Sequence changes in a nanobody designed against an Aeromonas primase-helicase zinc-binding domain-containing protein

The target is a primase-helicase zinc-binding domain-containing protein from Aeromonas, possibly a single domain of it: MTMAIKGGASPRFVSDVAAAACGHWPELLAAVGIDTPSRGKHGPCPACGGKDRFRLDDKGGRGTWICSQCGNGDGLDLVCRVFSTPPKEAAELIAPLVGLPAGGLDPIERERIQRQQQARAEQ

The starting nanobody, numbered sequentially like the target, is: QVQLAESGGGLVQPGGSLRLSCSASGGLFLKYYVGWYRQAPGKQRELVASITNIGGERTNYADSVKGRFTISRDNVEKRVYLEMNNLKPEDTAVYYCNAIWKAKNYWGQGTQVTVSS

Folding the sequences together gives this model.
Amino acid sequence: MTMAIKGGASPRFVSDVAAAACGHWPELLAAVGIDTPSRGKHGPCPACGGKDRFRLDDKGGRGTWICSQCGNGDGLDLVCRVFSTPPKEAAELIAPLVGLPAGGLDPIERERIQRQQQARAEQ
Amino acid sequence: QVQLAESGGGLVQPGGSLRLSCSASGGLFLKYYVGWYRQAPGKQRELVASITNIGGERTNYADSVKGRFTISRDNVEKRVYLEMNNLKPEDTAVYYCNAIWKAKNYWGQGTQVTVSS
Repeated sequence: MTMAIKGGASPRFVSDVAAAACGHWPELLAAVGIDTPSRGKHGPCPACGGKDRFRLDDKGGRGTWICSQCGNGDGLDLVCRVFSTPPKEAAELIAPLVGLPAGGLDPIERERIQRQQQARAEQ
Repeated sequence: QVQLAESGGGLVQPGGSLRLSCSASGGLFLKYYVGWYRQAPGKQRELVASITNIGGERTNYADSVKGRFTISRDNVEKRVYLEMNNLKPEDTAVYYCNAIWKAKNYWGQGTQVTVSS
């Protein structure tokens, strides 16, 4: 159960992905290209770019983090913020990495979503 | 530039076996997620098998291939394999290797598998 997952996607799919991701967040974040400081150390925030505002605590294996500007959340929340996606789309990025089906999306639709998100990040 | 290459396809009789191989060039390791997909003419591309090493090695299979196909990874050779046994005509398709790295999907060009009497 994560307090940071809000609306949008099926609760079962998003919660299943969050449960499967538990204990693996440092690897998962690296796998999706989100650079974080070493656990427990301050460094640049991957979401806002602030120099020394961010710390990944990963409490209870949930990928918890804090940024003095952005707030806090779990690992899925960080994916949402970095890629500017709703929880269902963030979960779809994580699902194959943890061995879950991607909620019915075929690879072509998954690539389309990723291209759209890349274009947004470049704005 | 990251590229994936499939090999091992061919023509085989029903009941036969093939072993597909996937390798990567450039900076991509087949470390995290690798999936084998297939596409028959006129059909959508479908997942056949996948392997991930996040939290330990985990594999998944489409119901249609369970017990006949095995996905595996060789970290020394940096290859992912699909061992296909007891092949059936409905396994005929182009088989594609897919890897996910840094939130991007990478695909090979595909290798043809034809199972025919």

All structures here are computed, and all outcomes are assessments of those modelled interfaces rather than measurements.

The first candidate combines Tyr33Val in CDR1 with Gly55Asn in CDR2 and comes out behind the starting design in the prediction. Originally, binder Tyr33 rests on target Pro96, while binder Gly55 grazes target His24 and Glu27. The candidate cannot be placed reliably on the target, so neither change can be singled out.

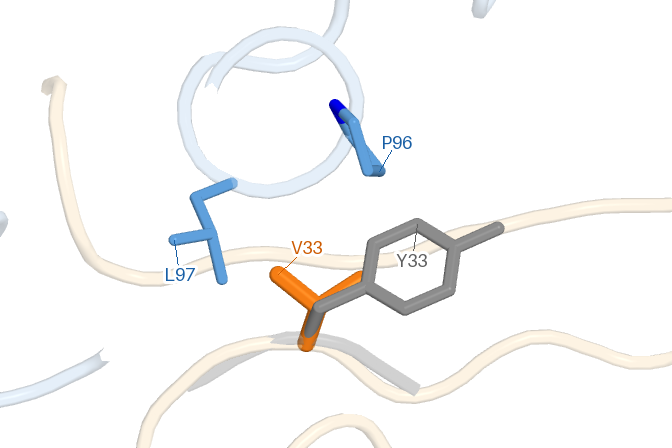
Tyr33Val is overlaid on the earlier pose, with the old side chain gray, the new one orange, and target Pro96 and Leu97 blue. Here and below, any dashes link polar atoms that lie close in one sampled model; the text goes by what most predictions agree on, which may be fewer bonds.

Tyr32Leu, in CDR1 of the starting design, is a predicted loss. The tyrosine lies against Ala31 of a target helix, and the leucine version has no dependable pose. A broad ring may cover the small alanine better than a branched chain does.

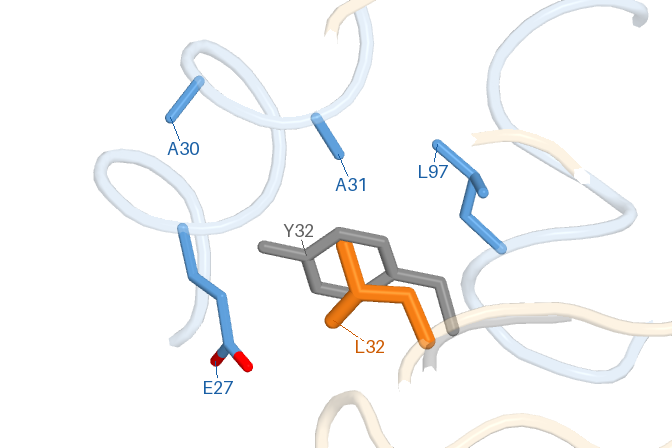
Tyr32Leu is shown with target Glu27, Ala30 and Ala31.

Tyr32Val with Gly55Gln is inferior by the score. It removes the ring from target Ala31 and adds a side chain near target His24 and Glu27. Either could be costly, but the modelled complex is too uncertain to tell.

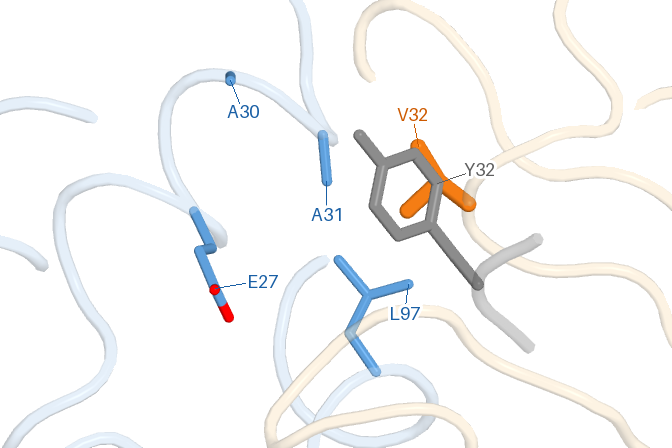
Tyr32Val appears beside target Glu27, Ala30 and Ala31.

Asn105Asp, in CDR3, comes out ahead of the starting design in the prediction and gives a new running best. The asparagine has no consistent partner, whereas the aspartate forms a salt bridge with target Arg110. Because the two side chains are nearly the same size, the added negative charge is the likely cause.

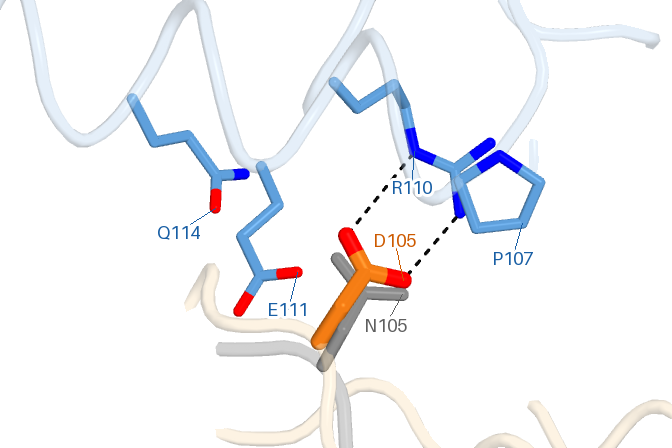
Asn105Asp is shown with target Pro107, Arg110 and Gln114.

With Asp105 carried forward, Tyr32Arg plus Ile54Tyr produces a large predicted loss. In the running best, binder Tyr32 touches target Glu27 and Ala31, and Ile54 of CDR2 nestles against target His24, Glu27 and Leu28. An arginine could in principle pair with that glutamate, but no trustworthy pose emerges to show it.

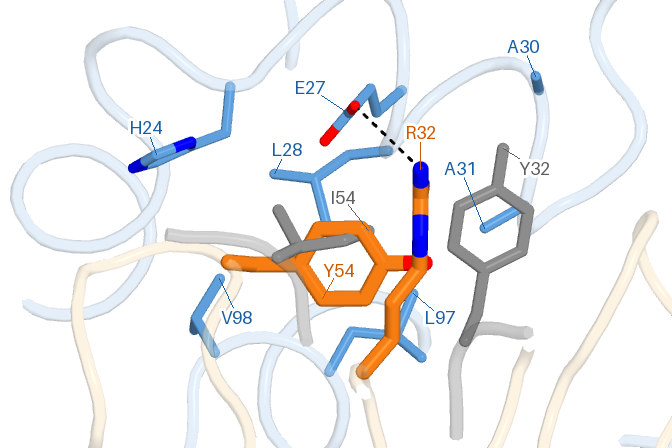
Ile54Tyr and Tyr32Arg are drawn with target His24, Glu27, Leu28 and Ala31.

Tyr32Asn with Ile54Val is expected to hurt. The valine keeps the isoleucine's partners, but the asparagine only brushes target Ala31. Hydrogen bonds appear from the binder's Gly55 backbone to target Glu27 and from binder Arg58 to target His24, yet they apparently fail to compensate for the smaller side chains.

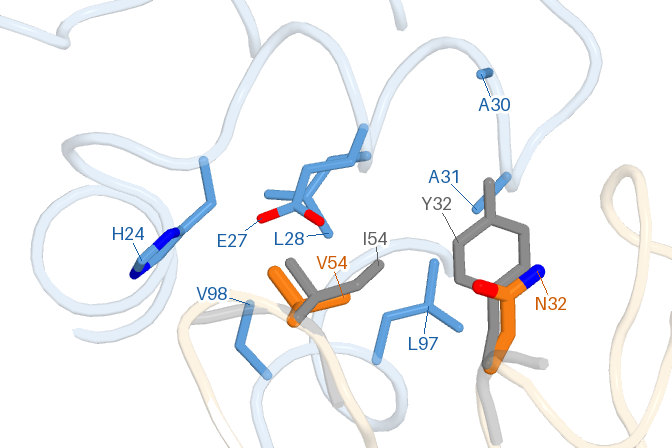
Ile54Val and Tyr32Asn are shown with target His24, Glu27, Leu28 and Ala31.

The candidate carrying Asn53Ser and Asp105Leu falls behind the running best in the prediction. Position 53 of CDR2 only skims target Glu27 with either residue, while the leucine gives up the salt bridge to target Arg110 and finds no lasting replacement. The lost charge pair is the more plausible cause.

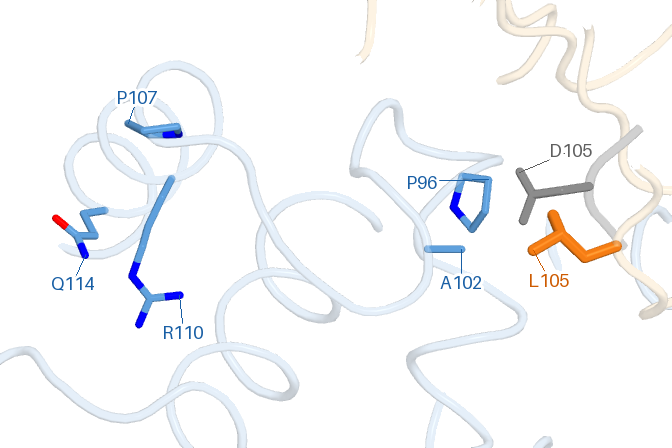
Asp105Leu appears with target Pro107, Arg110 and Gln114.

Combining Ile54Val with Asp105Leu is far inferior by the score. The changes shorten the side chain facing target His24, Glu27 and Leu28 and remove the charge facing target Arg110, and no reliable pose results. Since the same leucine costs less alongside Asn53Ser, the valine may add a penalty of its own.

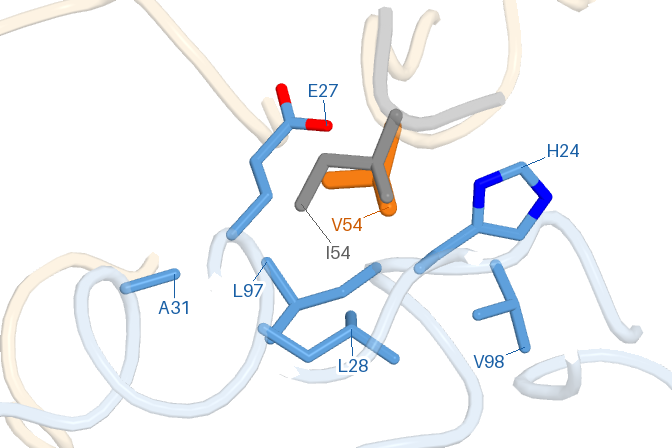
Ile54Val is drawn beside target His24, Glu27 and Leu28.

Lys102Glu, in CDR3, is a predicted loss. The lysine lies against target Gly33 and shares a backbone-to-backbone hydrogen bond with target Ala31. Glutamate has the same backbone groups, yet its complex is poorly defined, suggesting that side-chain charge or shape also matters here.

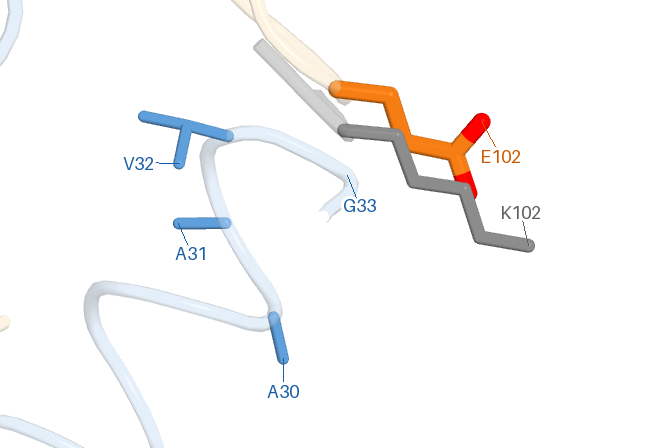
Lys102Glu is shown with target Ala31, Val32 and Gly33.

With Tyr33Trp, the design comes out behind in the prediction. Tryptophan preserves the tyrosine's contact with target Pro96, hydrogen-bonds to that residue's backbone and reaches target Leu97. These added contacts do not explain the loss.

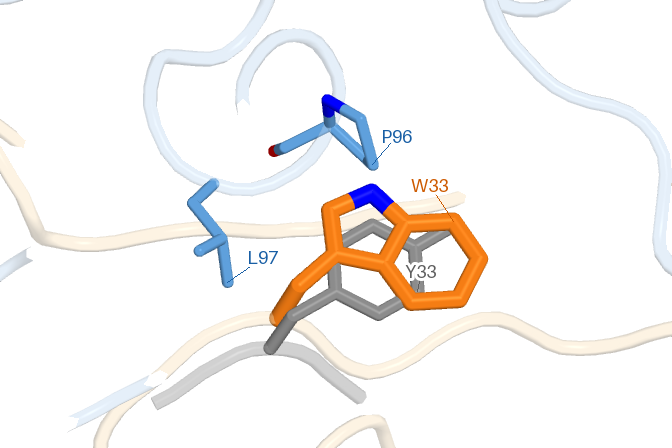
Tyr33Trp appears beside target Pro96 and Leu97.

Lys104Phe, in CDR3, is about level by the score and is not kept. The lysine scarcely reaches target Gln114, whereas the ring lies along target Gln114, Gln117 and Gln118. The nanobody also shifts, and its Arg58 gains contact with target Val98. Covering polar glutamines with a nonpolar ring may offer little benefit.

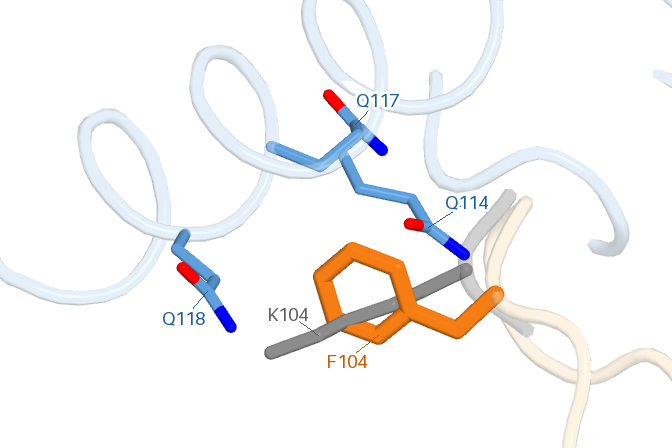
Lys104Phe is drawn with target Gln114, Gln117 and Gln118.

Ile54Phe together with Gly55Met is expected to hurt greatly. Both add bulk where CDR2 meets target His24 and Glu27. Crowding is a reasonable inference, although there is no credible pose in which to check it.

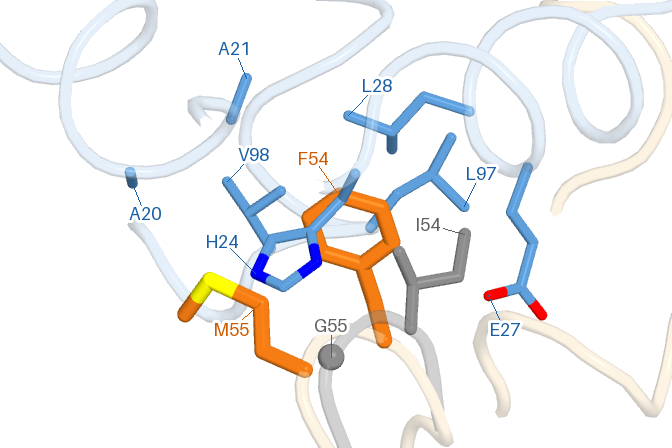
Ile54Phe and Gly55Met are overlaid on the earlier pose beside target His24, Glu27 and Leu28.

Tyr33Ser with Lys102Arg comes out far behind in the prediction. Serine removes the ring that rests on target Pro96, and arginine puts a broader positive group where the lysine meets target Gly33. The candidate's placement is uncertain, leaving the share of each change unresolved.

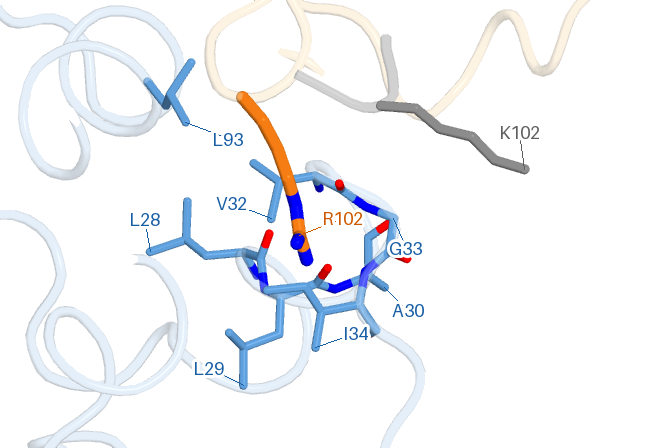
Lys102Arg is overlaid on the earlier pose near target Val32, Gly33 and Ile34.

Thr52Val in CDR2 and Ala103Ile in CDR3 together give a predicted gain, and both join Asp105 in the running best. Valine stays against target Leu97 but lacks the hydroxyl with which threonine bonds to that residue's backbone. Isoleucine retains the alanine's contacts with target Val32, Phe83 and Leu93 and extends to target Ile113 and Gln114, although the alanine's backbone hydrogen bond to the latter is not seen in this model. The nanobody repositions, bringing its Lys102 against target Val32 and its Lys104 against target Gln114. Fuller coverage of the hydrophobic patch may explain the gain, but neither change is tested alone.

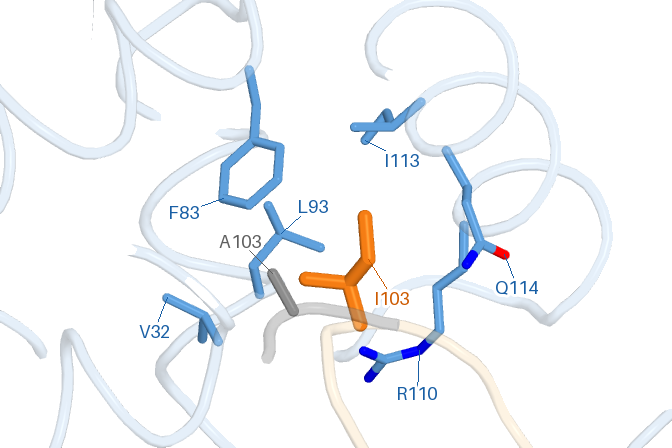
Ala103Ile is shown with target Val32, Phe83, Leu93, Ile113 and Gln114.

Adding Tyr33Leu and Ile100Tyr yields a candidate that is superior by the score and becomes the running best. Leucine maintains the contact with target Pro96. In CDR3, Ile100 also touches that proline, whereas the new tyrosine lies against target Leu97 and Arg110 and hydrogen-bonds to the backbone of target Leu93. A ring tipped with a hydroxyl plausibly suits this mixed surface, though its contribution is not isolated. Elsewhere, binder Tyr37 and Asp105 meet target Pro107, binder Arg58 bonds to the backbone of target Leu97, and binder Ile103 loses its packing against target Ile113 and Gln114.

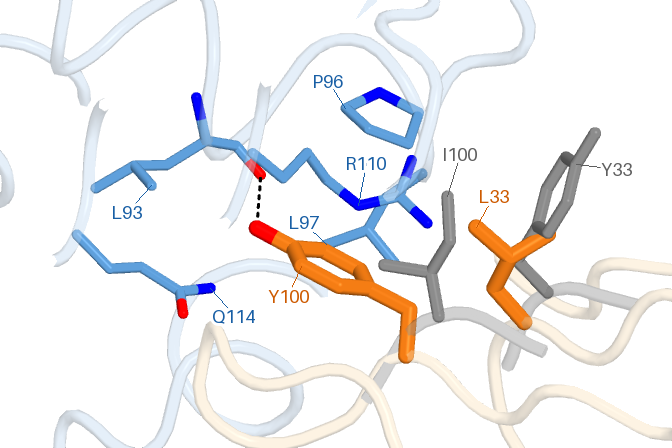
Ile100Tyr and Tyr33Leu are drawn with target Leu93, Pro96, Leu97 and Arg110.

On this background, Ile54Phe alone is a large predicted loss. The ring keeps the isoleucine's contacts with target Glu27, Leu28 and Leu97 but trades target His24 for Ala31. A backbone hydrogen bond from binder Ile103 to target Gln114, present in the running best, also disappears. The ring probably fits this site poorly and disturbs how the nanobody sits.

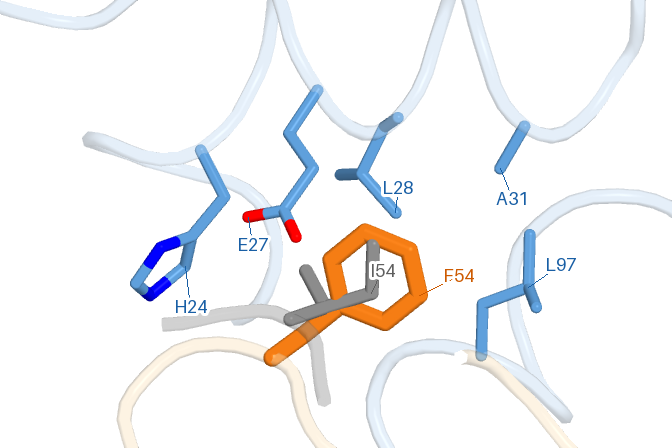
Ile54Phe appears with target His24, Glu27, Leu28, Ala31 and Leu97.

Arg58Gln with Tyr100Gln comes out behind in the prediction. The hydrogen bonds to the backbones of target Leu97 and Leu93 are lost, with binder Gln58 only grazing target Leu97, Val98 and Gly99, and binder Gln100 just reaching target Arg110. Binder Leu33 and Trp101 pick up target Leu97 and Ala31, respectively, while binder Tyr32, Tyr37 and Lys102 lose target Ala31, Pro107 and Val32. The glutamines seem to lack the reach and surface of the residues they replace.

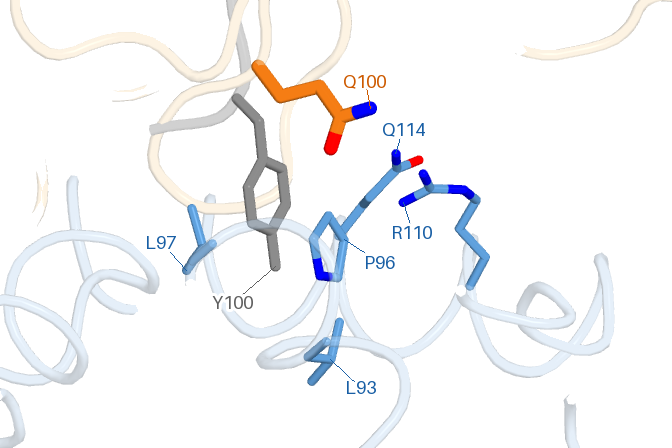
Tyr100Gln is shown with target Leu93, Leu97 and Arg110.

The best design overall carries Tyr33Leu, Thr52Val, Ile100Tyr, Ala103Ile and Asn105Asp. It comes out far ahead of the start in the prediction, and its interface is modelled with moderate confidence. Its sequence is: QVQLAESGGGLVQPGGSLRLSCSASGGLFLKYLVGWYRQAPGKQRELVASIVNIGGERTNYADSVKGRFTISRDNVEKRVYLEMNNLKPEDTAVYYCNAYWKIKDYWGQGTQVTVSS

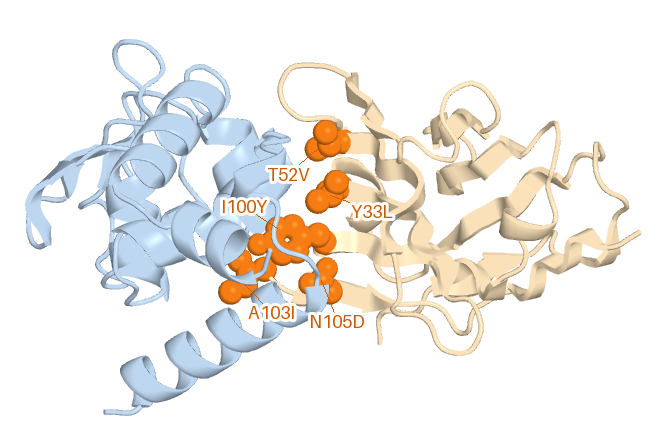
The final complex is shown with the target pale blue, the binder pale orange and the changed side chains as orange spheres.

Against this target, the predictions favor a CDR3 with a negative charge at 105 to pair with target Arg110, isoleucine at 103 over target Val32, Phe83 and Leu93, and tyrosine at 100 reaching the backbone of target Leu93. Along target Pro96 to Val98, they favor aliphatic residues at binder positions 33 and 52 and a long hydrogen-bond donor, arginine, at 58. Of these preferences, only the aspartate is established by a single change.

The predictions also favor keeping binder Tyr32 on target Ala31, binder Lys102 beside target Gly33, and binder Ile54 against target His24, Glu27 and Leu28. They most strongly disfavor an aromatic ring at binder position 54, and also count against leucine at 32, tryptophan at 33 and glutamate at 102. Paired changes suggest avoiding a side chain at binder Gly55 or leucine at 105.